# Mutating a nanobody against an autotransporter domain

The target was an autotransporter domain-containing protein from an uncultured Gammaproteobacteria bacterium.

Target sequence: MQKGKFDLSPYARYDISHIKMKATDTLTNSESSTDEALAIGADFNYISDYKGGELTRFVNLEYKSDIRRDGTDYISKNAEQEVTMKLGMDYQVKDTSISVNYERVQATNNKAHSNGIEGSLRWKF

Starting nanobody, numbered sequentially along the chain: EVQLVESGGGVVQPGGSLRLSCVASRIHFSLNIMAWYRQTPGNQRDWLATILRSGGTNYADSVKGRFTVSRDNAKNTVYLQMNSLRPEDTALYYCRDKFHSYWGQGTLVTVSS

Structure prediction before any mutation:
Amino acid sequence: MQKGKFDLSPYARYDISHIKMKATDTLTNSESSTDEALAIGADFNYISDYKGGELTRFVNLEYKSDIRRDGTDYISKNAEQEVTMKLGMDYQVKDTSISVNYERVQATNNKAHSNGIEGSLRWKF
Amino acid sequence: EVQLVESGGGVVQPGGSLRLSCVASRIHFSLNIMAWYRQTPGNQRDWLATILRSGGTNYADSVKGRFTVSRDNAKNTVYLQMNSLRPEDTALYYCRDKFHSYWGQGTLVTVSS
């Protein structure tokens, strides 16, 4: 029986995003903003051997809340909050790899959301 | 956007050792499931080893017992210790974050007498 092929990794993350808008014909001055957010989440990862290759499966759940948004006078109760779910797989055997993942980001304080699907295939000719 | 940066490659004699490192270019990006690959000219990338965030590992048969993958999560760095190197290990070595699907640009290892 294989051991150590599975983990559950809780985490916390602090995000800082700094955006600088340069002066243009429609803007008379450069503008900048700084956004800060705190995220908590967990990764569930499982790797296994399958038909001579490595199969990786993963799930992520993350909650992210804005702490600070430049350019707003809103109190903290108006901060935006998001839940992210990501799941996917990766299979690697000798000359070939295939991966597919799906991500959904859902705002908890409104109906805004995004979905994304990403895949790749590597192959030797 | 995140860039992975490999380092530690170089020229070494057969039987020698090297330790490769892989870091993210952003200090706020946390490496997840990490893997090492290598590529020789005219060939595709071969998988070598995988390490979970918690430290669980898996190795290709071709390197088992000679290569060791490890990580230091406080430094957000993944390592590949390569021992008993052979000329066949000459390749461009890549790290990859399998969770985020990011690749590095590679570091060259040359094993020759």

All structures and binding outcomes here were predicted by computer, and none was measured.

## CDR1, CDR2 and binder position 96

The first mutant, H28G with G56T, was a predicted improvement on the starting design. In CDR1, H28 had only grazed target R13 and I16, and glycine made no lasting contact. In CDR2, threonine gave the previously idle position 56 a hydrogen bond to target D7, a plausible source of the gain, although the mutations were not separated. Binder L52 also picked up target N45, while binder S54 lost its backbone bond to D7. This mutant became the template, the best design so far and the base for further mutations.

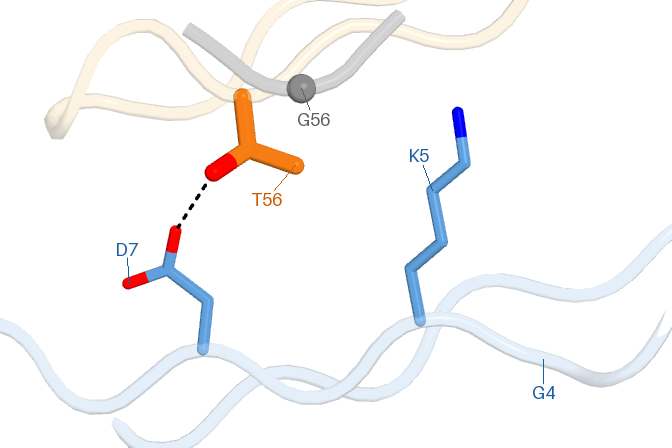
G56T beside target G4, K5 and D7, with the old side chain gray, the new one orange and target residues blue. Only one of the repeated predictions is pictured each time, with dashes for its possible hydrogen bonds; the text goes by what most predictions agree on, which may be fewer bonds.

Under I33T and T56G, the predicted interface became far weaker. I33 in CDR1 had rested against target N45, T56 and F58, and the binder's own T56 had supplied the new bond to D7. The mutant could not be placed reliably on the target, so I can only infer a cost from making a packing residue polar while removing that bond.

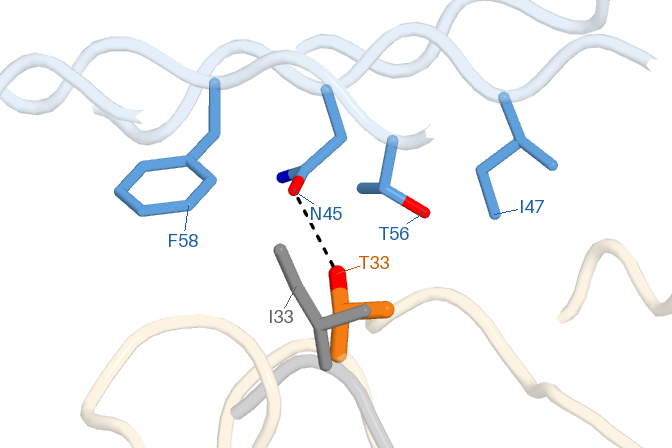
I33T among target N45, I47, T56 and F58.

N58D and R96L, applied to the template, yielded a much looser binder in the prediction. Binder N58 had touched target I47 and hydrogen-bonded to E54, while R96 in CDR3 had paired with target D90 and bonded to Q92. No dependable pose emerged, but both mutations made the binder more negative beside target carboxylates, which was probably unfavorable.

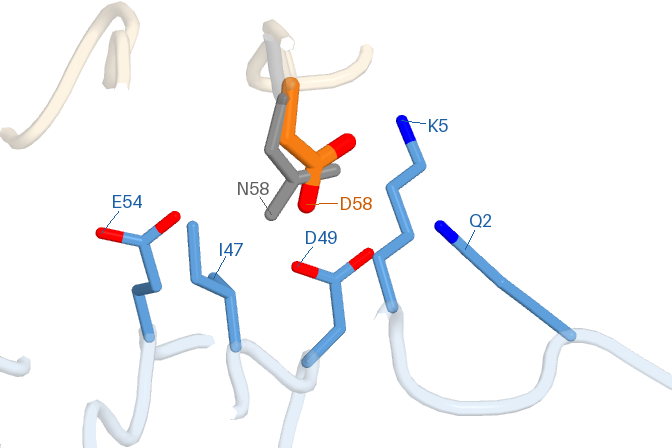
N58D laid onto the template's pose, near target K5, I47, D49 and E54.

I33V with R53F was a large predicted regression from the template. Valine shortened the side chain that had lain against target N45, T56 and F58. Phenylalanine replaced a CDR2 arginine that had leaned on target Y11 and formed a salt bridge with D43. An aromatic ring cannot replace that charge pairing, though without a trustworthy model of the complex the blame stayed shared.

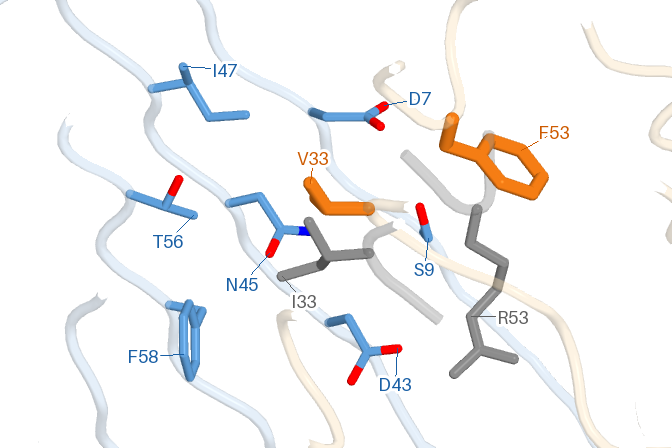
I33V and R53F with target D43, N45, T56 and F58 among their neighbors.

With R53K, N58K and R96Y together, the modelled interface became weaker. K53 kept the salt bridge to target D43 but lost Y11. K58 stayed against target I47 and traded the E54 hydrogen bond for a salt bridge to D49. Y96 merely brushed target D90 and S99, giving up arginine's bonds to D90 and Q92. The new charge pair apparently did not make up for these losses.

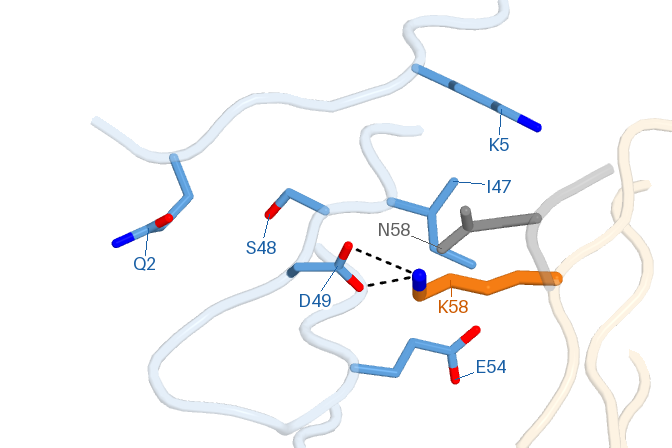
N58K near target I47, D49 and E54.

## CDR2 and CDR3 across the target's strands

L52T plus H100Y yielded a tighter predicted binder. Leucine had lain against target D7, N45 and I47; threonine kept D7 and N45 and added a hydrogen bond to D7, as suits a hydroxyl beside a carboxylate. In CDR3, H100 had lacked a stable partner, whereas tyrosine hydrogen-bonded to target E103. Elsewhere, binder N32 gained a bond to target K86, binder R45 reached target F125, and binder I33 swapped target T56 for I47. Either mutation could have driven the gain, and both entered the template.

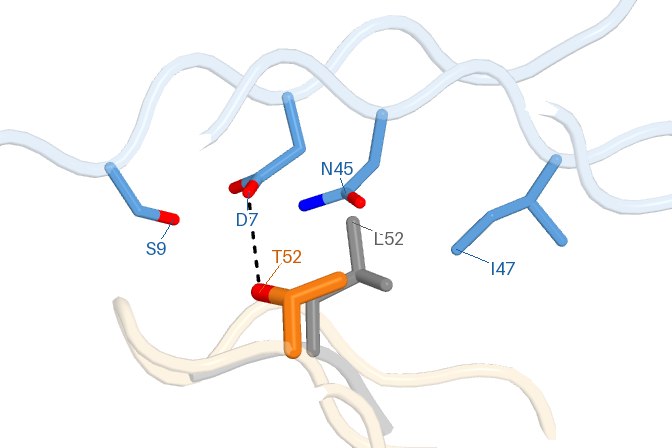
L52T beside target D7, S9, N45 and I47.

K98M with Y100L was computed to be a major step back. Binder K98 had formed salt bridges with target E54 and D90 and a hydrogen bond with target T56. Methionine has a similar length but no charge, and leucine lacks the hydroxyl with which Y100 could bond to target E103. Losing these polar links was a likely cause, although the mutant's placement was too uncertain to inspect.

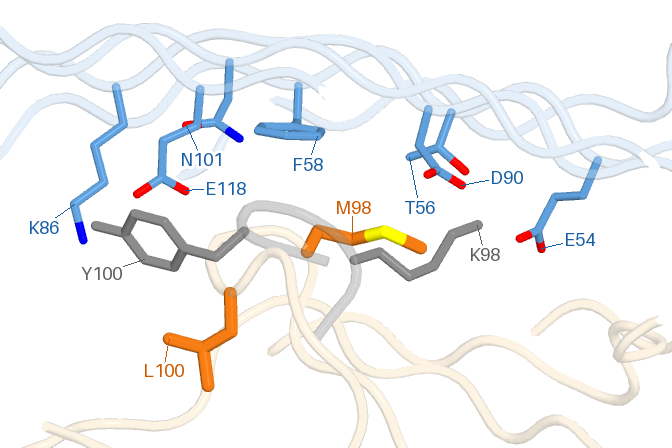
K98M and Y100L with target residues including E54, T56, K86 and D90.

Under R53H alone, the predicted interface weakened. Histidine still touched target Y11, but it lost arginine's packing against S9 and D43 and offered D43 a hydrogen bond in place of a salt bridge. Target K86 also switched partners from binder N32 to Y100, and binder R45 left target F125. This single mutation suggested that a long, positive side chain suited position 53 better than a shorter, mostly neutral ring.

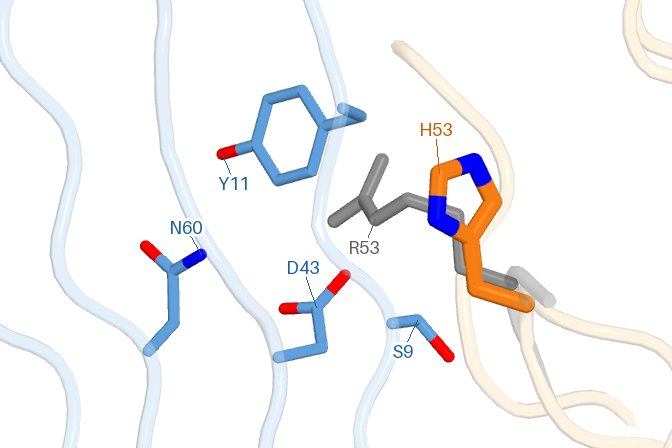
R53H near target S9, Y11, D43 and N60.

S30E, T52H and R53Q produced a binder expected to be far looser, with no reliable bound arrangement. In the template, S30 had touched target R13, T52 had bonded to D7, and R53 had paired with D43. Glutamate might have suited R13, but any benefit was presumably outweighed by the bulkier ring at 52, the missing charge at 53, or both.

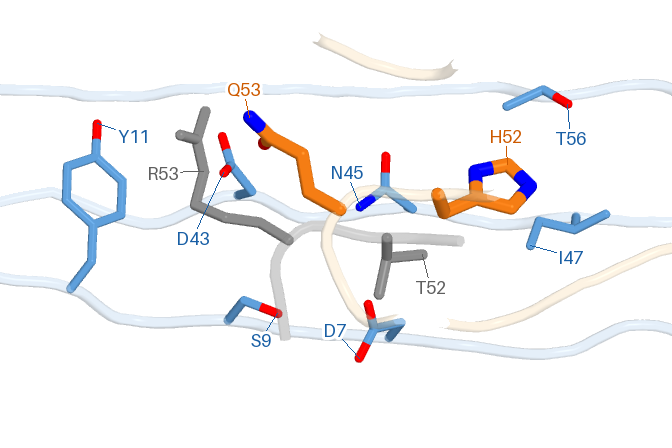
T52H and R53Q facing target D7, S9, Y11, D43 and N45.

## Around target F58 and the K5 to S9 strand

N32S on its own was a predicted improvement on the template. The CDR1 asparagine had hydrogen-bonded to target K86; serine gave that up and settled against target F58, while binder N58 gained contact with target I47. The contacts did not clearly explain the gain, though a smaller side chain may have let the loops sit more comfortably. S32 was carried forward.

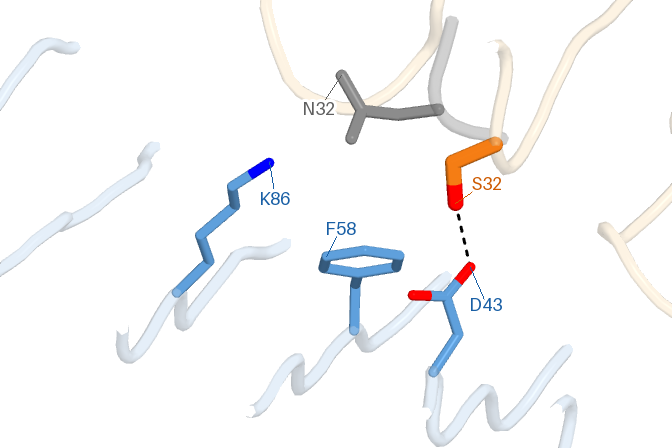
N32S beside target D43, F58 and K86.

Under S30T and F99M, the modelled interface became neither stronger nor weaker. Binder position 30 skimmed target R13 either way. F99 had covered target F58, K86, L87, G88 and N101, with a backbone hydrogen bond to N101; methionine kept F58 and K86 and turned toward D43 and N60. Binder Y100 lost its bond to target E103 but gained packing against K86. Another large hydrophobic residue thus seemed acceptable at 99, and the template stayed unchanged.

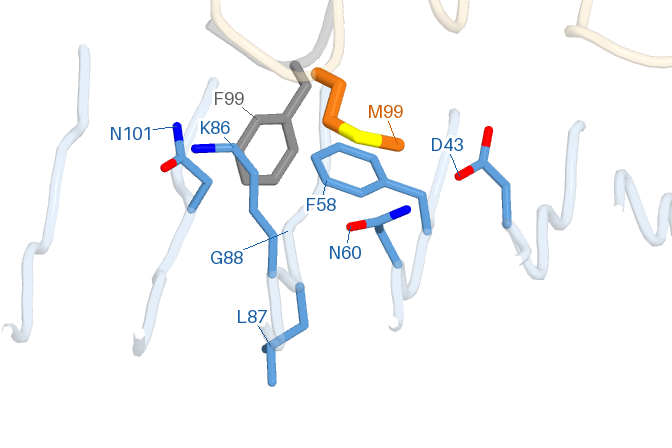
F99M among target F58, N60, K86, L87, G88 and N101.

S30T, T56D and T57I together yielded a much looser predicted binder. T30 again only skimmed target R13. D56 formed a salt bridge with target K5, but it also put a negative charge beside D7, where threonine had made a hydrogen bond. I57 lost the backbone bond to K5, and binder W47, T52 and N58 lost packing against target E54, N45 and I47, respectively. Repulsion from D7 and a loosened backbone contact may have unsettled CDR2 as a whole.

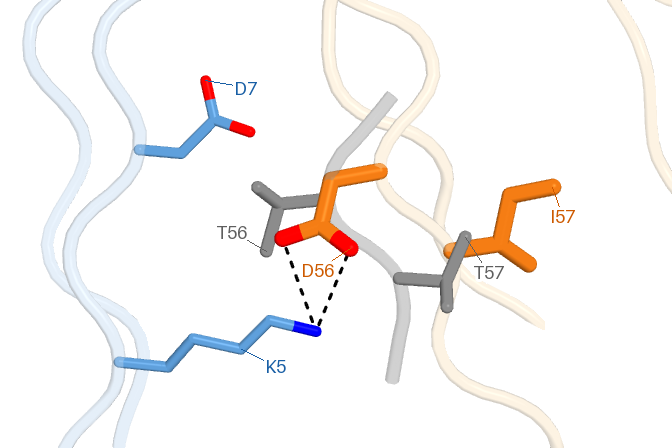
T56D and T57I next to target K5 and D7.

S30T with I33L and S54G came out as a predicted step forward. T30 remained marginal at target R13. L33 kept target F58 and let go of I47, which binder T52 picked up. G54 gave up serine's side-chain bonds to target D7 and S9 but retained the backbone bond to S9. Meanwhile binder R53 added packing against target D43, and binder F99 against target E103. My reading is that the loops seated more closely, though no single mutation could be credited. All three joined the template.

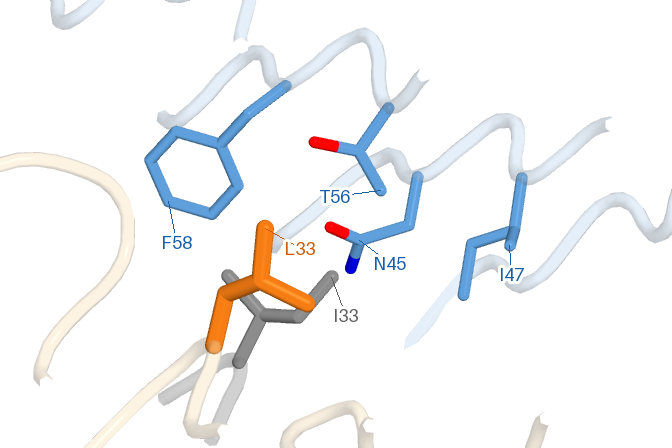
I33L among target N45, I47, T56 and F58.

With G54K and R96T, the computed interface became weaker. K54 lay against target D7 without glycine's backbone bond to S9, and T96 lost the salt bridge to target D90, only just reaching R122. The nanobody shifted: its G28 and T30 engaged target R13, its S32 moved from target D43 to F58, and its L33 and Y37 came off target F58 and Q92. Added bulk at 54 or the lost charge pair at 96 could each have prompted the move.

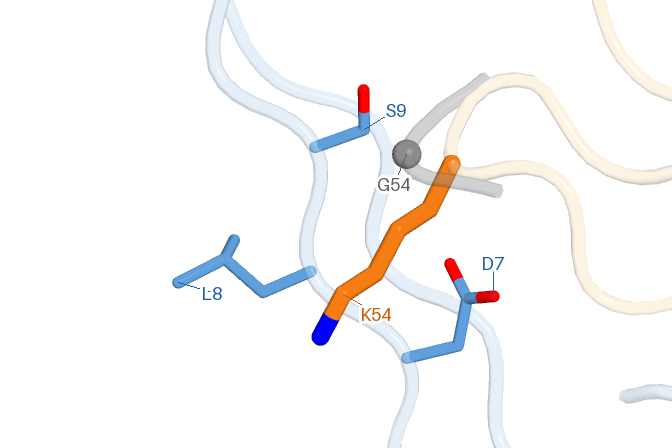
G54K beside target D7, L8 and S9.

## The acidic E54 and D90 patch and the surrounding loops

T30Y, K98L and F99E, applied to the template, gave a far looser binder in the model. Y30 made fuller contact with target R13. L98 still touched target D90 but could not form salt bridges with it or E54. E99 paired with target K86 and stayed on F58, yet it sat near the like-charged D43 and lost most of phenylalanine's broad contact. Binder Y100 also lost packing against target E103. A more negative CDR3 probably matched this acidic surface poorly.

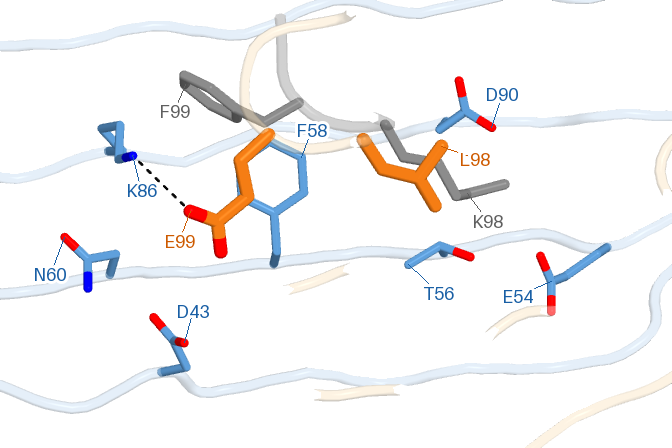
F99E and K98L near target D43, E54, F58, K86 and D90.

T30K with G54V was a steep predicted regression. K30 found a salt bridge to target D15, at the price of crowding the positive R13. V54 pressed against target S9 in place of glycine's backbone hydrogen bond. Binder W47, T50 and T52 lost packing against target Q92, E54 and I47, respectively, although binder K98 gained a bond to target T56. As with lysine, a larger residue at 54 may have held CDR2 off the strand, but neither was tested alone.

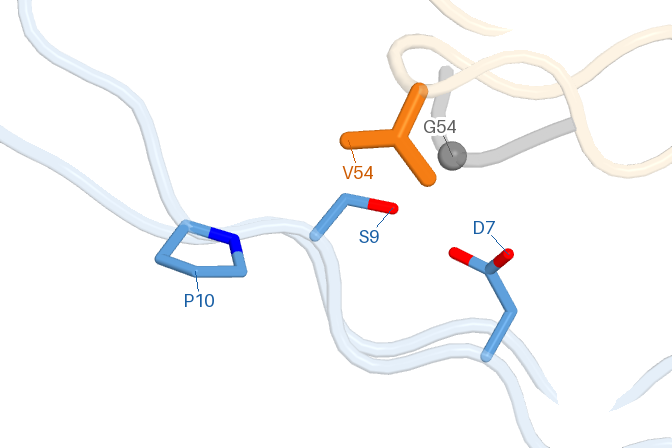
G54V next to target D7, S9 and P10.

Under S32E and T50F, the interface was predicted to become much weaker. E32 exchanged serine's hydrogen bond to target D43 for a salt bridge to K86. F50 lay against target I47 and abandoned threonine's hydrogen bond and packing with E54. Binder L33, W47 and T52 lost their respective contacts with target F58, Q92 and I47. Both larger residues found partners, but they seemed to do so by displacing their neighbors.

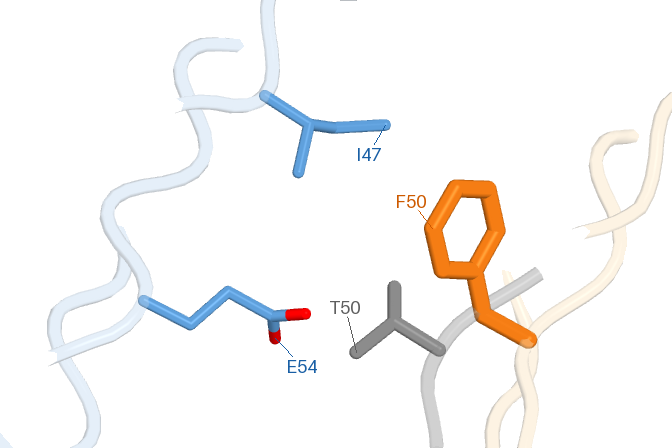
T50F beside target I47 and E54.

T56H and K98P yielded a binder computed to be far looser. Binder T56 had fitted against target K5 and D7, hydrogen-bonding to the latter, and K98 had bridged target E54 and D90. Proline removes that charge and constrains the backbone, while histidine needs more room than threonine. No credible pose was available to distinguish these explanations.

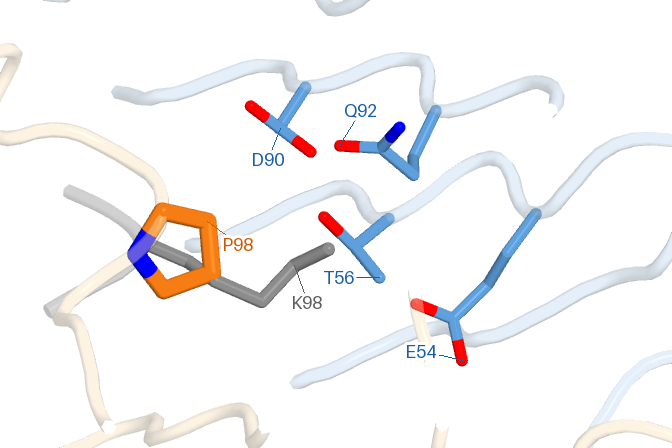
K98P laid onto the template's pose, with target E54, T56, D90 and Q92.

K98G alone was a large predicted regression from the template. Glycine held no persistent contact, so the salt bridges to target E54 and D90 disappeared along with the packing against target T56 and D90. Binder S32 also lost its bond to target D43. Extra loop flexibility may have contributed, but the missing lysine side chain was the simplest explanation, and it fitted the mutants carrying methionine, leucine and proline here too.

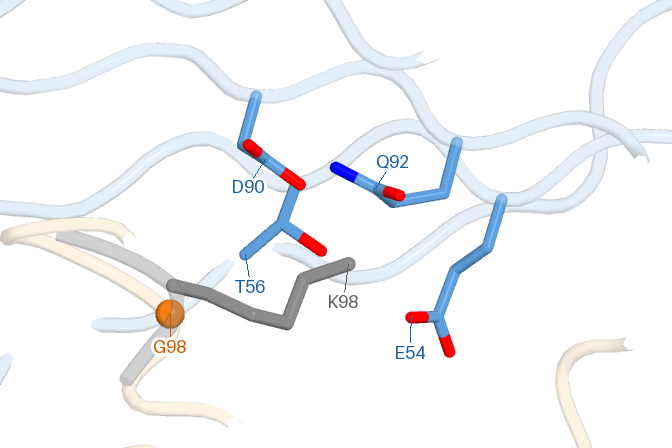
K98G near target E54, T56, D90 and Q92.

## The interface as a whole

The best design was the template established by S30T, I33L and S54G. It carried H28G, S30T, N32S, I33L, L52T, S54G, G56T and H100Y, had a confidently modelled interface, and was predicted to bind far better than the starting nanobody.

Final sequence: EVQLVESGGGVVQPGGSLRLSCVASRIGFTLSLMAWYRQTPGNQRDWLATITRGGTTNYADSVKGRFTVSRDNAKNTVYLQMNSLRPEDTALYYCRDKFYSYWGQGTLVTVSS

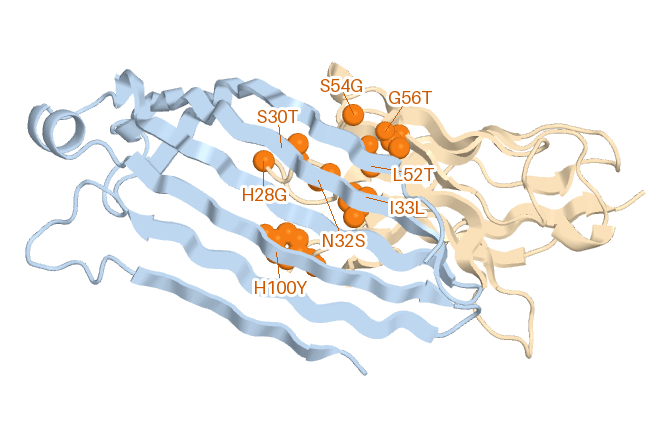
The whole final complex, with the target pale blue, the binder pale orange and side chains that differ from the start as orange spheres.

The predictions favored a binder that met this target's carboxylates with long, positive side chains: K98 against target E54 and D90, R53 against D43, and R96 against D90. Single mutations supported K98 and R53, whereas R96 was only changed in combinations.

Around target F58, they favored hydrophobic packing from binder L33 and F99, with methionine apparently tolerated at 99, and a small serine at 32. Binder Y100 extended the interface to target K86 and E103. In CDR2, the preferred set was compact and mostly polar: T52 and T56 bonding to target D7, T50 and N58 to target E54, and G54 and T57 making backbone bonds with target S9 and K5. Framework Y37 and W47 also contacted target Q92 but were never varied.

The changes to avoid, by these predictions, were removing the positive anchors, placing acidic residues at binder positions 56, 58 or 99, and adding bulk at 32, 50 or 54, though much of that evidence came from combined mutations. A new salt bridge was not enough to improve predicted binding when it came with a nearby like charge or cost established contacts.